The surface this binder covers is a strand of the target, the loops around it, and a neighboring helix that mixes leucines with glutamates and lysine. The target is a TIGR04282 family arsenosugar biosynthesis glycosyltransferase from a Cyclobacteriaceae bacterium, possibly just one domain of it, and the binder is a helical miniprotein of 88 residues.

Target sequence: MRNTLIVFARKPQRGKVKTRLANTIGIEKAFSTYKQLLNNTLEIAKKAQAQLKVYWSESTNYTDGVIQKGNDLGERMYNAFVSELNGESKVCLLGSDVPYITVEIIDKSFEHLGTNDIVFGPSKDGGYYLVALKTNPPSELFLNKKWSHDKVLEEALEVCKRNNLKVHLMQTLLDIDTKEDYEEWTRS

Starting binder: SSARRRAAMREMFRTAFRAFLIIDDETMDTLDEDLDRDPERMARFRARLLRRMRLSPEGEERYRRAARDAGASDADVDAFIDFVRRNR

The two are predicted to dock like this:
């Protein structure tokens, strides 16, 4: 059995990434911050006990990878899981800007799929930074969902209960939303 | 006392998590830790869970069954269900 780690990433483009942060620190610093977060996530992901596959929002030469397919985030995640799950794999999908991610969190997410149907890594904002599966997900986990709100994880858990899926939650991780959050993350 | 009441409420919410989610013990511990660490986030999550219980006779019966299995008295269970019904 194989572990596949998907990193979902936006093409690094000035003015198109970290746009909320850009409103407070400017486009150039927000772009640099996104690249730093992305590179940190990729460095950690490379060390995990899994085959790394980067899924880009659009064509790019930043690294090798696959282009996401779908009209919204939910469709893109659903299609990525269906493409990578083949009955012989565990698949973990990770965001591109997960500042406090560790190799241990990723590797343990695969271990927890031994006794659970799905693993989430919760974000403090009510979403998740990680979702891992060993079988194709029910479509209602990803399709026809709204994604920019503080109930994303709670709604996912409702879907899991309706579909009789056993859930494991990894530790909750903090987001970087402000200049102070970024500076705290890089301090050390 | 109010400390005893808070402990009872906490245990009743753990029972609700078990009744309405299929989760392992480590995840239950994570949810407990998050309640202490970020009570506003967990209040919102608990409110959504309680809404499902309140809107379904099957949900109330599922909760009662889980609570009896955890050793809760009928009086404590009735008090919790009344609390849920009063808090919209």
């Amino acid at each position: 059995m194989r572990n596949t780690l998907i990193v979902f990433a936006r093409k690094p483009q000035r003015g198109k990434v970290k746009t909320r942060l850009a409103n407070t620190i400017g486009i150039e610093k927000a772009f640099s911050t996104y690249k730093q977060l992305l590179n940190n996530t990729l460095e950690i992901a490379k060390k995990a006990q899994a085959q790394l596959k980067v899924y880009w929002s659009e064509s790019t030469n930043y690294t090798d990878g696959v282009i996401q397919k779908g009209n919204d985030l939910g469709e893109r995640m659903y299609n990525a899981f269906v493409s990578e799950l083949n009955g012989e794999s565990k698949v973990c999908l990770l965001g591109s800007d997960v500042p406090y991610i560790t190799v241990e969190i990723i590797d343990k997410s695969f271990e927890h799929l031994g006794t659970n149907d799905i693993v989430f890594g919760p974000s403090k904002d009510g979403g998740y930074y990680l979702v891992a599966l060993k079988t194709n997900p029910p479509s209602e986990l990803f399709l026809n969902k709204k994604w920019s709100h503080d109930k994303v994880l709670e709604e996912a858990l409702e879907v899991c209960k309706r579909n009789n899926l056993k859930v494991h939650l990894m530790q909750t991780l903090l987001d970087i939303d402000t200049k102070e959050d970024y500076e705290e993350w890089t301090r050390s | 006392s109010s400390a005893r009441r808070r402990a009872a409420m906490r245990e009743m919410f753990r029972t609700a998590f078990r009744a309405f989610l299929i989760i392992d013990d480590e995840t239950m511990d994570t949810l407990d830790e998050d309640l202490d660490r970020d009570p506003e986030r967990m209040a919102r999550f608990r409110a959504r869970l309680l809404r499902r219980m309140r809107l379904s006779p099957e949900g109330e019966e599922r909760y009662r069954r889980a609570a009896r299995d955890a050793g809760a008295s009928d009086a404590d269970v009735d008090a919790f269900i009344d609390f849920v019904r009063r808090n919209r």

Every structure and binding outcome here is a computational prediction, with no assay behind it.

In the starting model, binder Ile22 sits in a loop and makes a backbone hydrogen bond with Val167 of the target strand. The binder's second helix continues along that stretch, while its third lies against the target helix. Each candidate is made from the parent sequence, meaning the best design so far, and compared with it. All mutations are in the binder, and all residues numbered above 100 belong to the target.

The first candidate combines Leu21 to Glu, Thr27 to Asp, Phe45 to Arg and Ala79 to Asp, and it ranks lower. In the parent, Leu21 and Phe45 both rest on target Leu157, Thr27 hydrogen bonds to His168 and the backbone of Leu169, and Ala79 has no consistent partner. The mutant cannot be placed reliably on the target. Putting charges against a leucine is a plausible cost, but the four effects cannot be separated.

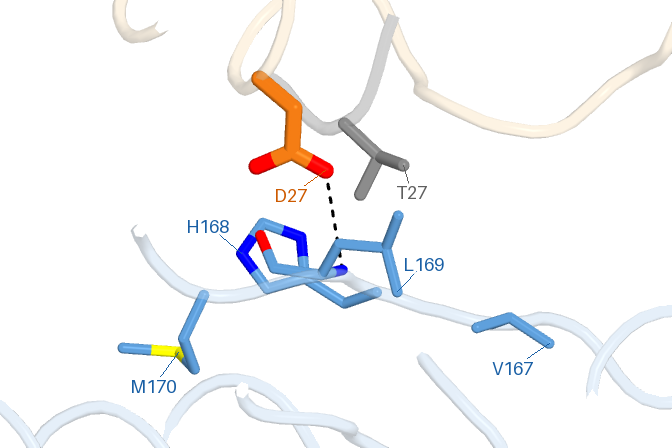
Thr27 to Asp beside target Val167 through Met170, with the old side chain gray, the new one orange and target residues blue. The close-ups each come from a single predicted structure, whose polar contacts are dashed; a bond that most other predictions lack is treated as absent in the text.

Asp34 to Gln, in the second helix, is predicted to be deleterious. The aspartate hydrogen bonds to target Thr172, and with glutamine the binding mode becomes uncertain. Glutamine can also form hydrogen bonds, so the shorter reach or the charge of aspartate may be what matters.

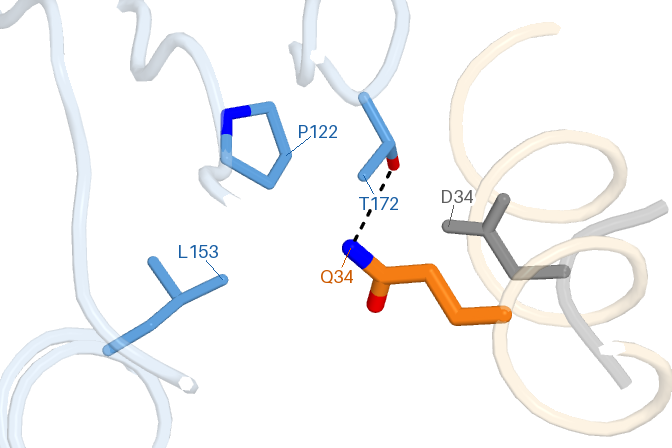
Asp34 to Gln, with target Pro122, Leu153 and Thr172.

Changing Ile22 to Phe lowers the ranking. Besides pairing with Val167, this loop residue nestles against target Lys161, Asn164, Leu165 and Lys166. No dependable complex emerges with phenylalanine, perhaps because the larger, flat ring fits poorly where a branched side chain lets the backbones meet.

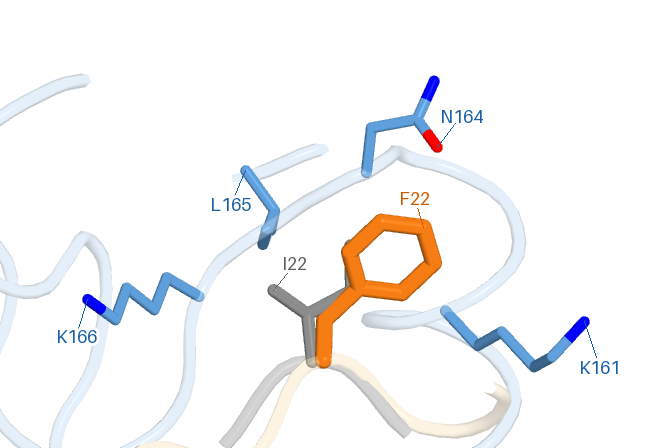
Ile22 to Phe among target Lys161, Asn164, Leu165 and Lys166.

With Thr27 to Asn, the candidate ranks below the parent sequence. Threonine, in the second helix, bonds to both target His168 and the Leu169 backbone, whereas the asparagine variant has no well-defined position. An amide carries its polar atoms farther out than threonine's hydroxyl, which may spoil that geometry.

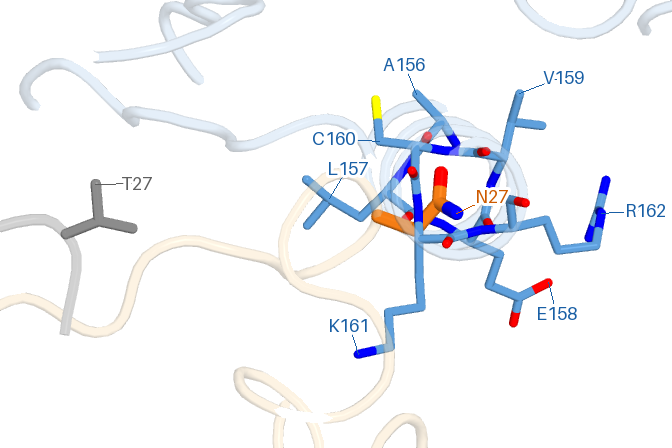
Thr27 to Asn overlaid on the parent's pose, with target Ala156 through Arg162.

Glu26 to Asp is predicted to be beneficial. This residue, early in the second helix, moves its contact from target His168 to His112. Farther along, binder Thr30 now meets Met170 and Gln171, and Asp34 adds a hydrogen bond to the Thr172 backbone. In the third helix, Phe45 leaves target Leu157 and Arg48 leaves Glu154. The shorter side chain may let the second helix settle closer, outweighing those losses. Asp26 joins the parent sequence.

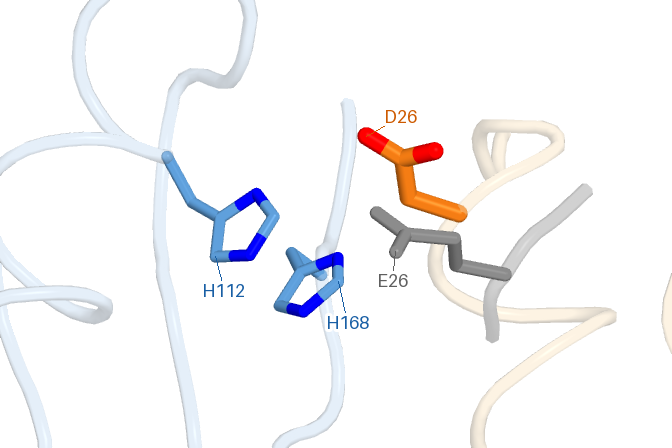
Glu26 to Asp, with target His112 and His168.

Tyr63 to Phe, which removes a hydroxyl in the fourth helix, ranks lower. Neither ring makes lasting contact with the target. Elsewhere, binder Phe45 picks up target Ser123 and Arg51 stops resting on Lys151, but these shifts do not clearly explain the result.

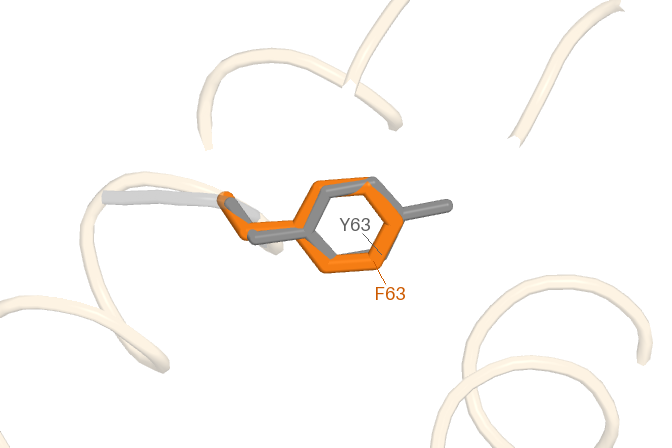
Tyr63 to Phe, with no target residue near enough to draw.

Replacing Arg46 with Tyr in the third helix ranks far higher. The arginine has no stable target contact, the tyrosine only grazes Thr172, and binder Thr30 gains a hydrogen bond to the target's Leu169 backbone. That is little visible change for so large an effect. The ring might help organize the binder's own helices, though this is a guess. Tyr46 is carried forward with Asp26.

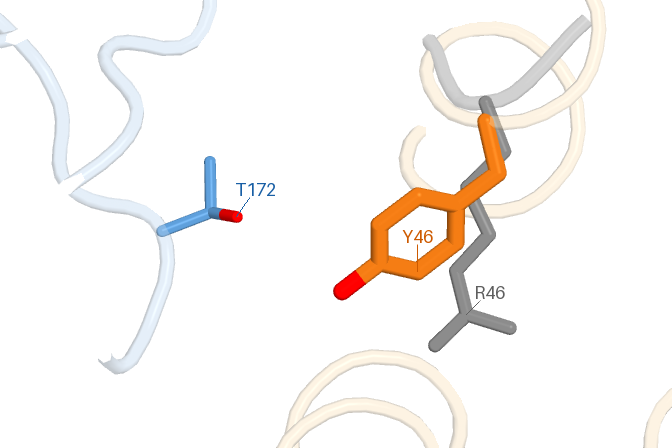
Arg46 to Tyr near target Thr172.

Arg51 to Gln, in the same helix, is predicted to be neutral. Arginine forms a salt bridge with target Glu154 but also sits close to the positive Lys151. Glutamine instead hydrogen bonds to Lys151, so the lost attraction and the relieved repulsion may roughly cancel. The parent keeps its arginine.

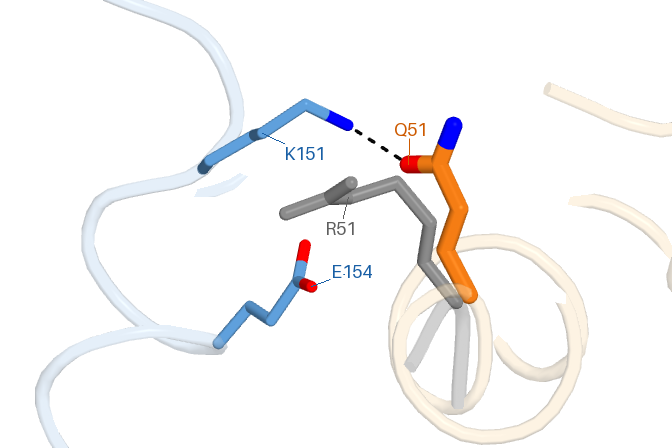
Arg51 to Gln, with target Lys151 and Glu154.

Together, Ile22 to Thr, Asp26 to Asn, Met42 to Leu and Leu49 to Ser rank far lower. In the parent, these positions respectively touch target Asn164 and Lys166, His112, Thr172, and Leu153. The variant finds no convincing placement. Swapping two hydrophobic contacts for small polar groups could be responsible, although the other two mutations may contribute.

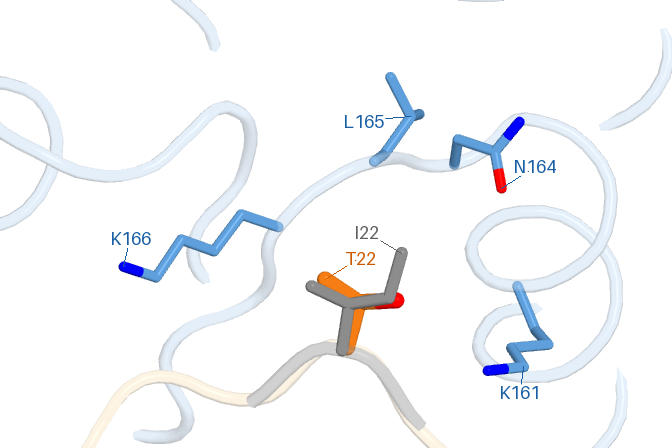
Ile22 to Thr, with target Lys161, Asn164, Leu165 and Lys166.

A candidate carrying Ile23 to Phe, Thr27 to Asp, Asp34 to Glu and Val77 to Ala is predicted to be strongly deleterious. Loop residue Ile23 lies against target Val167, Thr27 and Asp34 supply hydrogen bonds from His168 to Thr172, and Val77 has no regular target contact. The new complex is too uncertain to read. Three neighboring contacts along one stretch of the target change size or charge at once, so none can be singled out.

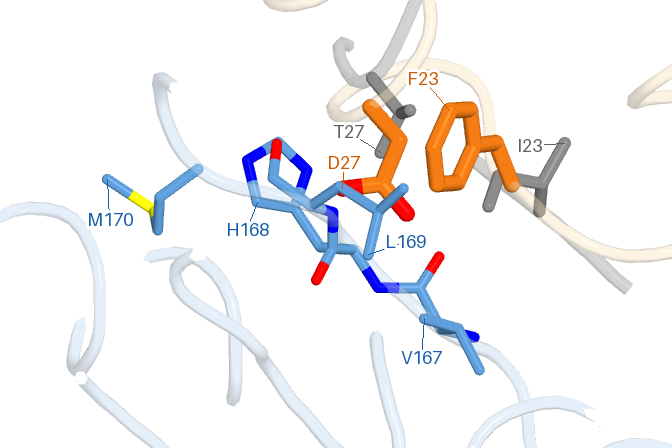
Thr27 to Asp and Ile23 to Phe overlaid on the parent's pose, with target Val167 through Met170.

Leu49 to Ile ranks lower. Leucine reaches from the third helix to sit against target Leu153, while isoleucine only brushes Leu153, Glu154 and Leu157. The two have the same size and similar hydrophobicity, which suggests that shape matters here: branching next to the backbone seems to leave less bulk where the target is.

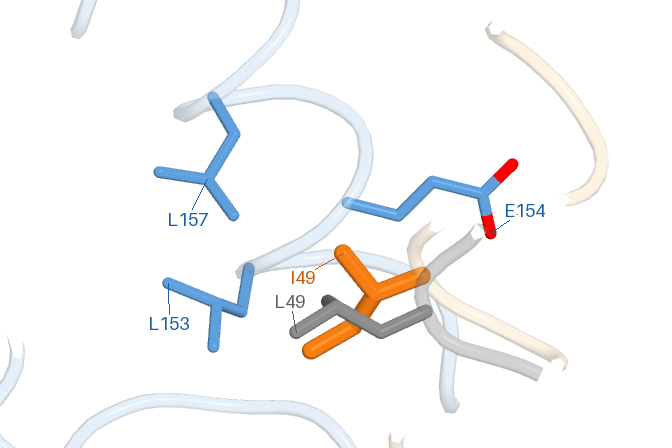
Leu49 to Ile facing target Leu153, Glu154 and Leu157.

For Thr27 to Trp, the prediction is strongly deleterious. Tryptophan still contacts target Leu169 and bonds to its backbone, but the hydrogen bond to His168 disappears. Binder Ile23 also loses Val167, and Thr30 loses its bond to Leu169. The bulky indole probably holds its neighbors away from the strand.

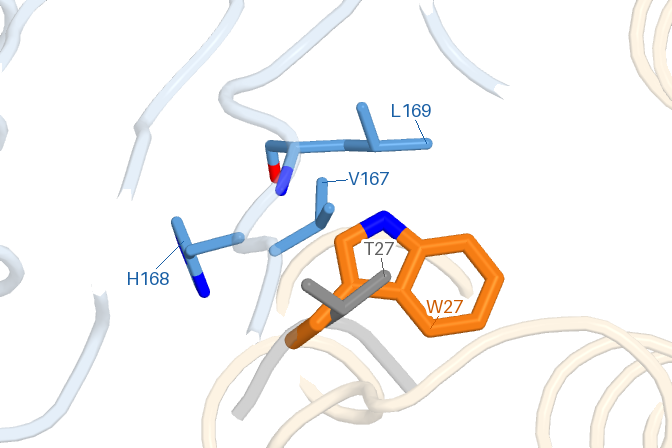
Thr27 to Trp, with target Val167, His168 and Leu169.

Mutating Asp38 to Thr, in the loop between the second and third helices, gives a lower rank. Aspartate makes a salt bridge with target Lys124, whereas threonine has no persistent partner, and the contact between binder Ile23 and Val167 goes too. Losing the charge pair is the simplest explanation.

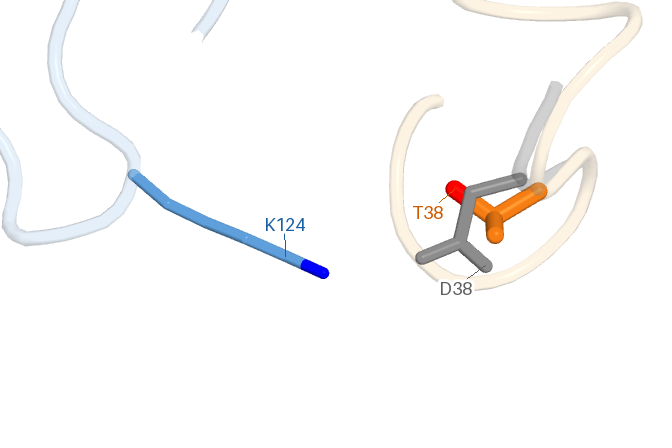
Asp38 to Thr near target Lys124.

Together, Phe13 to Leu, Thr27 to Ser, Arg51 to Gly and Asp82 to Ala rank higher. Serine gives up threonine's packing against target Leu169 but preserves the hydrogen bonds to His168 and the Leu169 backbone. Glycine hardly reaches Glu154, shedding both that salt bridge and the repulsion from Lys151. Positions 13 and 82 have no steady hold on the target before or after. Binder Phe17 gains a contact with Leu169, while Ile23 loses Val167. No single mutation can take the credit, and all four enter the parent sequence.

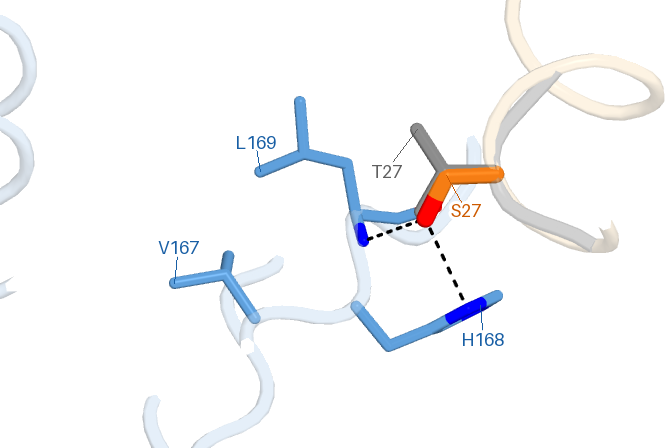
Thr27 to Ser, with target Val167, His168 and Leu169.

The combination of Ile23 to Tyr, Arg37 to Gln, Met42 to Tyr and Leu49 to Tyr ranks far lower. In the parent, Ile23 rests on target Leu169, Met42 on Thr172, and Leu49 on Leu153 and Leu157, while Arg37 skims Gln171 and Thr172. The mutant has no trustworthy docked arrangement. Three added tyrosines may be too much bulk for sites that hold slimmer, nonpolar side chains.

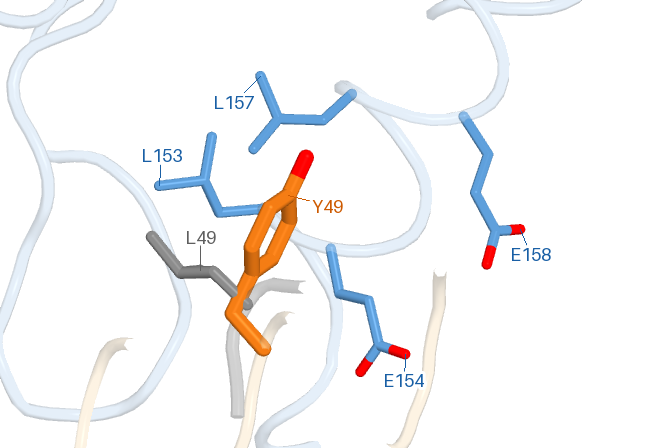
Leu49 to Tyr overlaid on the parent's pose, with target Leu153, Glu154, Leu157 and Glu158.

Asp29 to Glu comes out neutral in the prediction. Neither acid engages the target consistently from this spot in the second helix. Binder Arg52 loses its salt bridge to target Glu154 without evident cost, and the mutation is not kept.

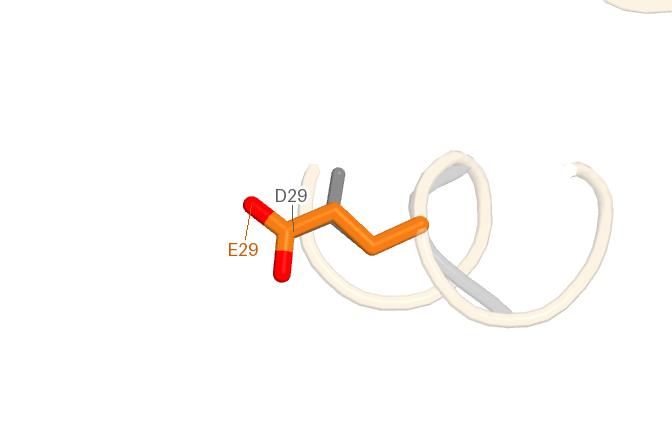
Asp29 to Glu, with no target residue close enough to show.

The best design overall therefore carries Phe13 to Leu, Glu26 to Asp, Thr27 to Ser, Arg46 to Tyr, Arg51 to Gly and Asp82 to Ala. It ranks far higher than the start, and its interface is predicted with confidence.

Best binder: SSARRRAAMREMLRTAFRAFLIIDDDSMDTLDEDLDRDPERMARFYARLLGRMRLSPEGEERYRRAARDAGASDADVDAFIAFVRRNR

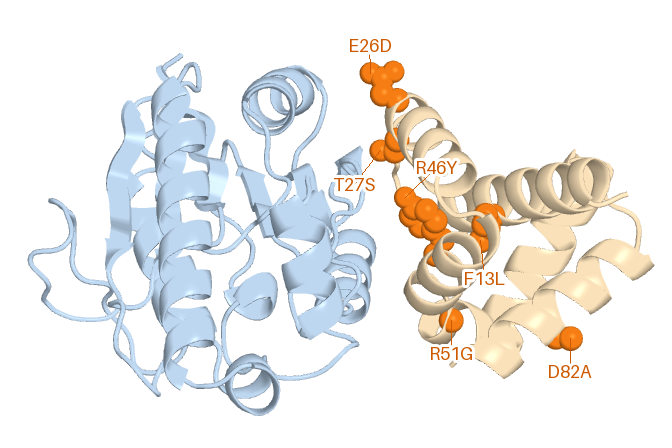
The whole final complex, with the target pale blue, the binder pale orange and side chains that differ from the start as orange spheres.

Against this target, the predictions favor a binder that follows the strand closely. Binder Ile22 and Asp24 pair their backbones with target Val167, and Phe17 and Ile23 cover Leu169. Short polar side chains continue the line: Asp26 against His112, a small hydroxyl (serine or threonine) at position 27 between His168 and the Leu169 backbone, Thr30 on that same backbone, and Asp34 at Thr172.

On the third helix, the favored design puts Met42 and Phe45 against the target loops around Thr172 and Pro122, Leu49 on Leu153 and Leu157, and Arg52 among Glu154, Glu155 and Glu158. In the preceding loop, Asp38 is preferred to threonine, probably because of target Lys124. Tyrosines at binder positions 46 and 63 are favored despite little or no direct contact, while position 51 does not seem to need its salt bridge. The predictions argue against phenylalanine at 22, asparagine or tryptophan at 27, glutamine at 34 and isoleucine at 49 and, less certainly because the mutations come in groups, against making the hydrophobic contacts charged, polar or much bulkier.